Student: The target is peptidoglycan lytic protein P45 from Fructilactobacillus florum: MHYTNYAGQDRWVAKIGGTSGTSVANPEATNNQSGSYTVSSPQNVRNDATTSASITGQLNVGDTISYDKTRAADGYTWLHYTNYAGQDRWIAQLNSSYAVQQSNNSNTAQTALRVASAQAGNSYAWGGSSPASGFDCSGLIYYAYQQAGKTVPRTAAGQLAASQRISQQQAQTGDLVFFQNGSGVYHSGFYLGNGRMLDAQNRGVIYNDLMAYFPGQVFFGRLS

The starting minibinder is: DAVDPEDLSLPQMLRRLYDYMYKYVNEAENMSRKEQRAFFRKLLEEFLEKKLSKKNRDKFYAELDEKKRAQLVDFYIDMVYGPQ

Computed backbone of the complex, before any changes:
């Protein structure tokens, strides 16, 4: 796959701090607490619960994670999730409020987006379309729709061709976004609104910005 | 772990640029594509000069040469209004 965009170049970029809580017995102790956290300002995702840990990605306003553990460190309460590959991911809690409102799409599109979102952090694999094998861009869409009860074309080009073409203004969370260059459709993902997407690419299944994939052309599609 | 506005990555700057330009998409909706390029190129220049610190601006210019900045504008316009 050939792209000359900046999606692959931001692997270990940026840092940000916030506020924290404390554990009962040990500030470094991990507590088994579950919940949802919606990002209200851009935040780093790290591979450990400390501001000195490697940044593995970033979340932006409106992105939501489901966490299963917390840890107090460096003045923050850190929220943990395990990605599909079994890797630990941590994000500092910067506010106490969690509310997520997904767009009202068709039932199938809503289910497909939830299936794809559960794959966040899973590996990229060329030709992959399963949690066990990992995913390429169109493989994530294929798998997610299959789990939602609908078989769609396996390739990104086929998925675009099967989609109702819509404008960015018409696109809702759970619709699809496609990227094209002189060689054709080379990438795809789930649109999350506000110029954001969930996609499988060389760093795995991650939340990303559409602008990271310039140059080329962007198309929006709705599978019904 | 909030993003430091004085030390942005290129993706973070591109995100902010997206938000900035989006405020004007209705204004340019009925322009010819040539006019849209000129309009959004001016918005890009305004963003770089007025909305970024010098450190971030220098980083943006170091990462994106003039050709890439023109491609960025075309990418945005095609995304919003559809390809020609």
């Amino acid at each position: 796959m050939h792209y000359t965009n900046y999606a692959g170049q931001d692997r270990w970029v940026a840092k940000i701090g916030g506020t924290s809580g404390t554990s009962v017995a040990n500030p470094e102790a991990t507590n088994n607490q579950s919940g949802s956290y919606t990002v209200s300002s851009p935040q780093n995702v790290r591979n450990d619960a400390t501001t000195s840990a490697s940044i593995t990605g970033q979340l932006n306003v409106g992105d939501t994670i489901s966490y299963d553990k917390t840890r107090a460190a460096d003045g923050y309460t850190w929220l943990h999730y395990t990605n599909y590959a079994g890797q630990d991911r941590w994000i500092a809690q910067l506010n106490s409020s969690y509310a997520v409102q997904q767009s009202n799409n068709s039932n199938t599109a809503q289910t497909a987006l939830r299936v794809a979102s559960a794959q966040a952090g899973n590996s990229y694999a060329w030709g992959g379309s399963s949690p066990a094998s990992g995913f390429d861009c169109s493989g994530l869409i294929y798998y997610a729709y299959q789990q939602a009860g609908k078989t769609v074309p396996r390739t990104a080009a086929g998925q675009l061709a099967a989609s109702q073409r819509i404008s960015q203004q018409q696109a809702q969370t759970g619709d699809l976004v496609f990227f094209q260059n002189g060689s054709g459709v080379y990438h795809s993902g789930f649109y999350l609104g506000n110029g954001r997407m969930l996609d499988a690419q060389n760093r795995g299944v991650i939340y990303n910005d559409l602008m990271a994939y310039f140059p080329g052309q962007v198309f929006f599609g709705r599978l019904s | 772990d909030a993003v430091d506005p004085e030390d942005l990555s290129l993706p973070q700057m591109l995100r902010r640029l997206y938000d900035y330009m989006y405020k004007y998409v209705n204004e340019a909706e009925n322009m010819s594509r040539k006019e849209q390029r000129a309009f959004f190129r001016k918005l890009l220049e305004e963003f770089l000069e007025k909305k970024l610190s010098k450190k971030n601006r220098d980083k943006f210019y170091a990462e994106l040469d003039e050709k890439k900045r023109a491609q960025l504008v075309d990418f945005y316009i095609d995304m919003v209004y559809g390809p020609q």

Tutor: All structures and binding effects here are model predictions, so experiments might show something different.

Student: Does R15H+V80M make this a better binder?

Tutor: No, it is predicted to be far worse, with no reliable pose. In helix 1, binder Arg15 hydrogen-bonds to target Asn194 and forms a salt bridge with Asp209. Histidine is shorter and mostly uncharged, so it probably cannot do the same job. Binder Val80 only grazes the target, though its change may contribute too.

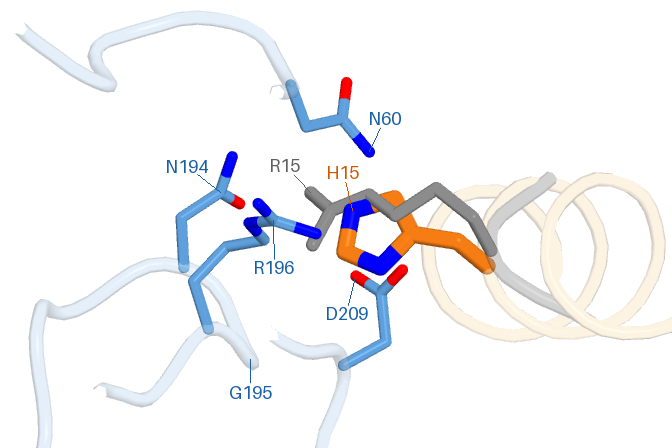
R15H is shown near target Asn194, Arg196 and Asp209, with the old side chain gray, the new one orange and target residues blue. The close-ups each come from a single predicted structure, whose polar contacts are dashed; the description keeps to bonds found in a majority of the models.

Student: How would you describe the impact of D7E+Y18N on binding?

Tutor: Strongly negative, most likely; the model cannot place this mutant with confidence. Binder Tyr18, in helix 1, hydrogen-bonds to target Gln168 and lies against Asn194, Gly195 and Met211. Asparagine has neither the reach nor the broad ring. Binder Asp7 has no lasting contact, so I suspect position 18.

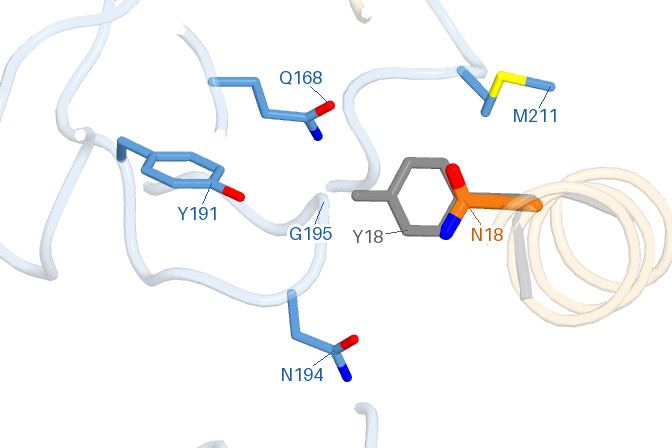
Y18N is shown near target Gln168, Asn194, Gly195 and Met211.

Student: State whether A2E+F75M is favourable or unfavourable for binding.

Tutor: Very unfavourable in the prediction, with no dependable pose. Binder Phe75, in helix 4, nestles among target Phe179, Leu210, Met211, Val218 and the stretch from Tyr213 to Gly216. Methionine is also hydrophobic, but a flexible chain may fill this site less well than a flat ring. Binder Ala2 hardly meets the target.

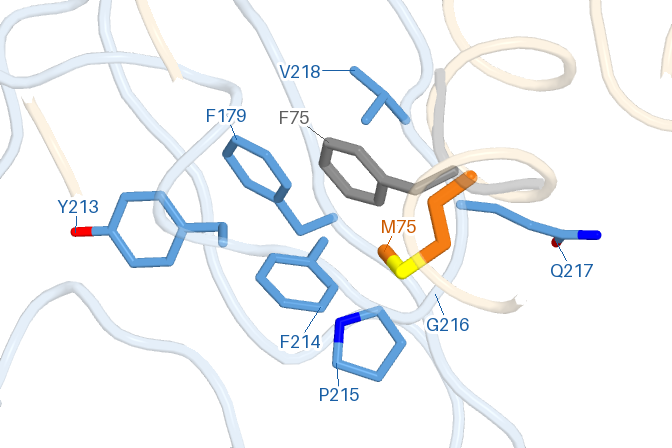
F75M is shown near target Phe179, Tyr213, Phe214 and Val218.

Student: Does A2P+Y18F improve the binder?

Tutor: No, it is predicted to be much worse, and its placement is uncertain. Phenylalanine keeps the ring of binder Tyr18 but lacks the hydroxyl, which suggests that the hydrogen bond to target Gln168 matters. Proline also constrains the backbone at binder position 2, so the hydroxyl is not tested alone.

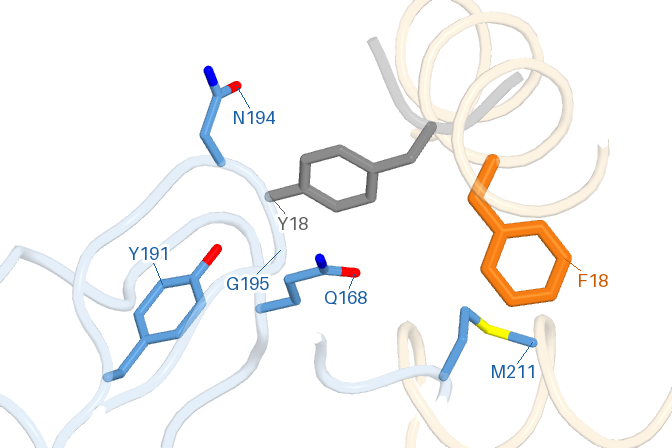
Y18F is shown near target Gln168, Tyr191 and Met211.

Student: What is the impact of L10M+P11F?

Tutor: Negative, most likely. In helix 1, binder position 10 has no stable contact before or after. Binder Pro11 brushes target Asp209, whereas Phe11 rests on target Ala212, and the pose moves. The added contact does not explain the decline; perhaps proline suits the start of this helix better.

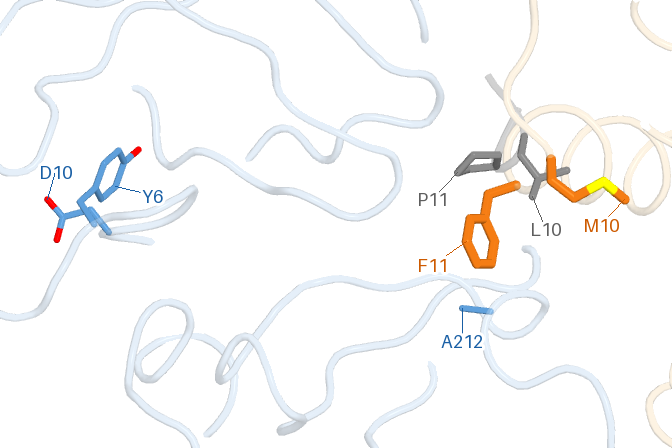
P11F and L10M are shown with target Tyr6, Asp10 and Ala212.

Student: Is L14V+F75W favourable or unfavourable?

Tutor: The model finds it highly unfavourable and settles on no trustworthy pose. Binder Leu14, in helix 1, leans on target Met211, which the shorter valine may not reach. Tryptophan may also be too bulky for the site around binder Phe75. Either change could be responsible.

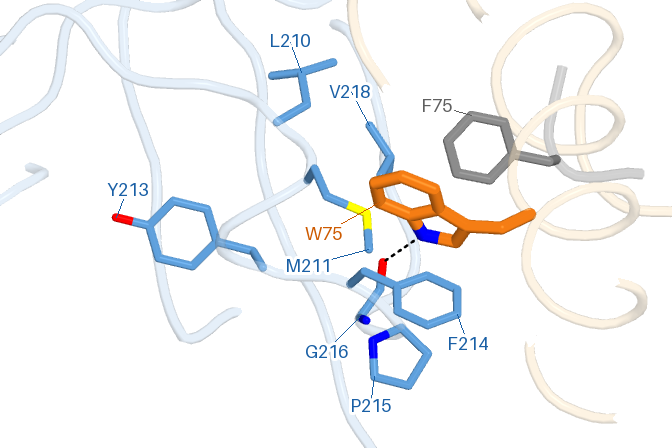
F75W is shown near target Leu210, Met211, Phe214 and Val218.

Student: Does Q71R+F75R make a better binder?

Tutor: No, a far worse one by prediction, without a credible pose. In helix 4, binder Gln71 sits against target Pro215, beside the site holding binder Phe75. Arginine at 75 would bring a charge into largely nonpolar surroundings. That is a plausible cause, although the change at 71 cannot be cleared.

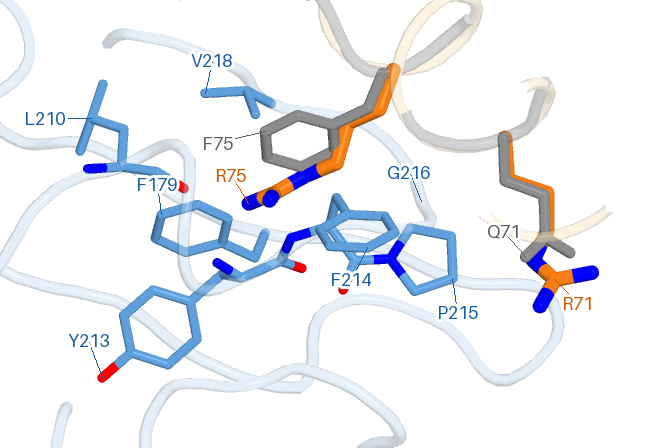
F75R and Q71R are shown near target Phe179, Phe214, Pro215 and Val218.

Student: How would you describe the effect of L10V+Q71Y?

Tutor: Most likely very negative, with no convincing placement. Tyrosine may be awkward where binder Gln71 meets target Pro215. Binder Leu10 has no persistent target contact, but valine is less suited to helices and could disturb the binder itself. The contacts do not settle it.

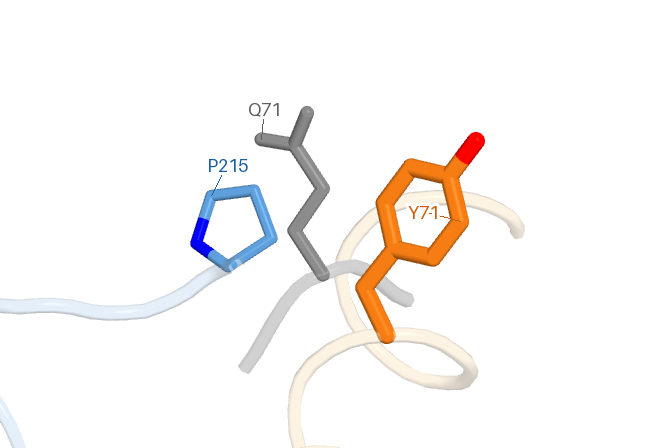
Q71Y is shown beside target Pro215.

Student: State whether F75Y+D78S is favourable or unfavourable.

Tutor: Favourable, the model predicts, and this mutant becomes the baseline. Binder Tyr75 keeps most of the phenylalanine's packing and adds a hydrogen bond to the backbone of target Leu210. Further along helix 4, Asp78 only skims the target, whereas Ser78 hydrogen-bonds to the backbone of target Val218. Binder Met79 also gains contact with target Gln168. Both new hydroxyls seem to find backbone partners, so neither change gets sole credit.

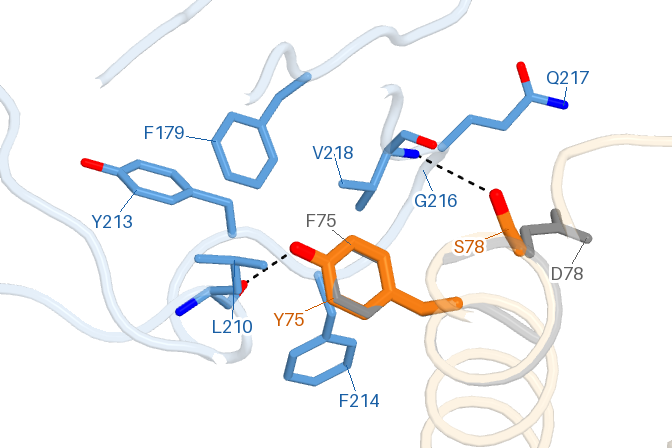
F75Y and D78S are shown near target Leu210, Phe214, Gln217 and Val218.

Student: Does V3D+Q71E improve on that baseline?

Tutor: Yes, it is predicted to, and both changes carry forward. Binder Val3, in the N-terminal loop, touches target Leu59 and Asp63 and makes a backbone hydrogen bond with Thr64; Asp3 holds no regular contact. Binder Glu71 only brushes target Phe214 and Pro215. The pose adjusts, and binder Tyr75 now packs against target Leu210. The changed residues lose contact, so they do not directly explain the gain.

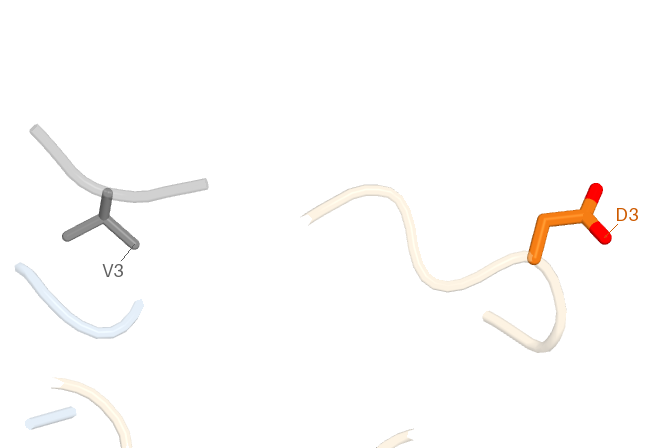
V3D is shown with no target residue close enough to draw.

Student: What impact does P11L+P83Q have?

Tutor: A negative one, most likely. Binder Leu11 reaches target Ala212, as phenylalanine does, and again the pose moves. Near the binder's C-terminus, Pro83 lies on target Gln217 and Phe219, while Gln83 keeps only Phe219. Proline's compact ring may fit that strand better, though either change could carry the cost.

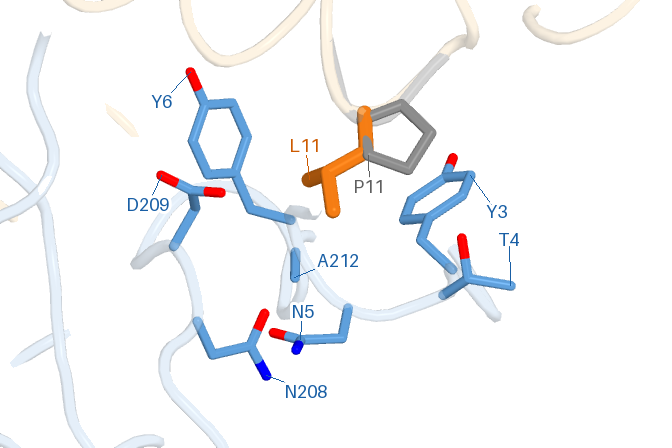
P11L is shown near target Tyr6, Asn208, Asp209 and Ala212.

Student: Is R15H+Y75F favourable or unfavourable?

Tutor: Strongly unfavourable, as modelled. Binder His15 hydrogen-bonds to target Arg196 and still touches Asp209, but the arginine's salt bridge and its bonds to target Asn194 are gone. Binder Phe75 loses the bond to the backbone of target Leu210. As the pose shifts, binder Ser78 lets go of target Val218, and binder Met79 and Pro83 lose some packing. Polar anchors on both helices appear to give way together.

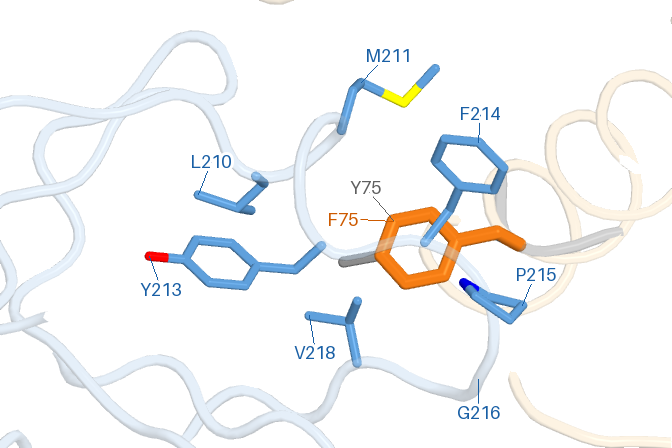
Y75F is shown near target Leu210, Met211, Phe214 and Val218.

Student: Does R15S+P83L make it a better binder?

Tutor: No, the prediction is far worse, and no pose is dependable. Serine is too short and uncharged to replace binder Arg15 at target Asn194 and Asp209. Arginine thus seems valuable even with the like charge of target Arg196 nearby. Losing binder Pro83 from target Gln217 and Phe219 may add to the damage.

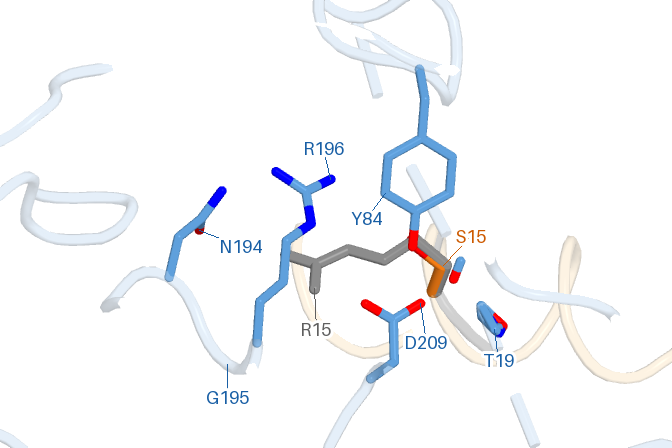
R15S is shown near target Asn194, Arg196 and Asp209.

Student: How would you describe the impact of Y76L+V80F?

Tutor: Positive, most likely, making this mutant the new baseline. In helix 4, binder Tyr76 by now only grazes target Met211, while Leu76 packs against it. Binder position 80 stays in faint contact with target Gln168. The pose shifts, and binder Pro83 gains target Val218. Leucine plausibly fits the nonpolar methionine better, but Phe80 may help too.

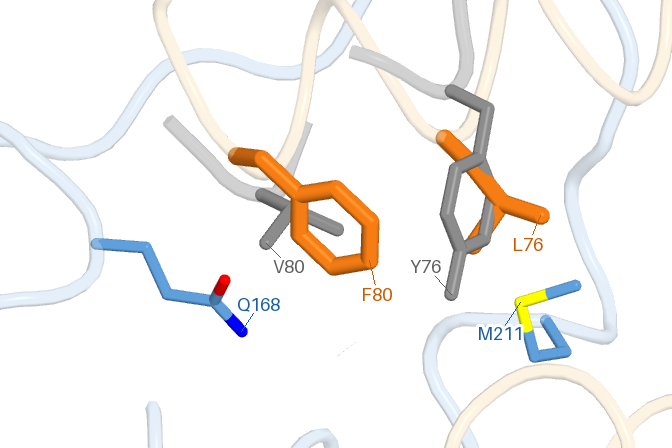
Y76L and V80F are shown with target Gln168 and Met211.

Student: State whether L64A+L72H is favourable or unfavourable.

Tutor: Very unfavourable, by prediction. Binder Leu64, in a loop, and Leu72, in helix 4, both press on target Phe214. Ala64 falls short of it, while His72 still touches it but is more polar. The pose moves, bringing binder Glu71 onto target Phe214 and taking binder Pro83 off target Val218. That phenylalanine seems to prefer substantial hydrophobic cover.

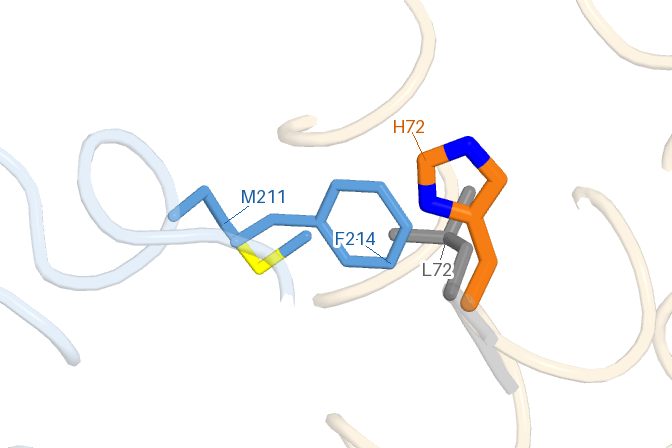
L72H is shown with target Met211 and Phe214.

Student: Which design comes out best overall?

Tutor: The one carrying V3D+Q71E+F75Y+Y76L+D78S+V80F. It is predicted to bind far better than the starting design, with a confidently modelled interface.

Its sequence is: DADDPEDLSLPQMLRRLYDYMYKYVNEAENMSRKEQRAFFRKLLEEFLEKKLSKKNRDKFYAELDEKKRAELVDYLISMFYGPQ

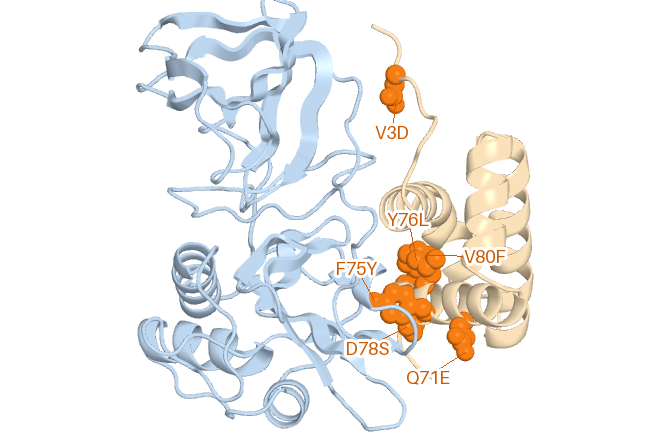
The whole final complex is shown, with the target pale blue, the binder pale orange and side chains that differ from the start as orange spheres.

Student: What does this target want from a binder?

Tutor: The predictions favour hydrophobic cover for target Met211 and Phe214, supplied by binder leucines at 14, 64, 72 and 76. Binder position 75 is central and does best as tyrosine, whose ring fills the neighbouring site while bonding to the backbone of target Leu210. Binder Ser78 bonds to the backbone of target Val218, and binder Met79 and Pro83 pack along the same strand.

On helix 1, they favour binder Arg15 for target Asn194 and Asp209, and binder Tyr18 for target Gln168. Binder Asn26 adds a hydrogen bond to target Gln169, while the grip of binder position 3 appears dispensable.

They argue against replacing binder Arg15 or Tyr18, using methionine, tryptophan or arginine at 75, putting tyrosine or arginine at 71, swapping out the prolines at 11 and 83, or thinning the cover on target Phe214. Every mutant pairs two changes, so each single-position preference remains an inference.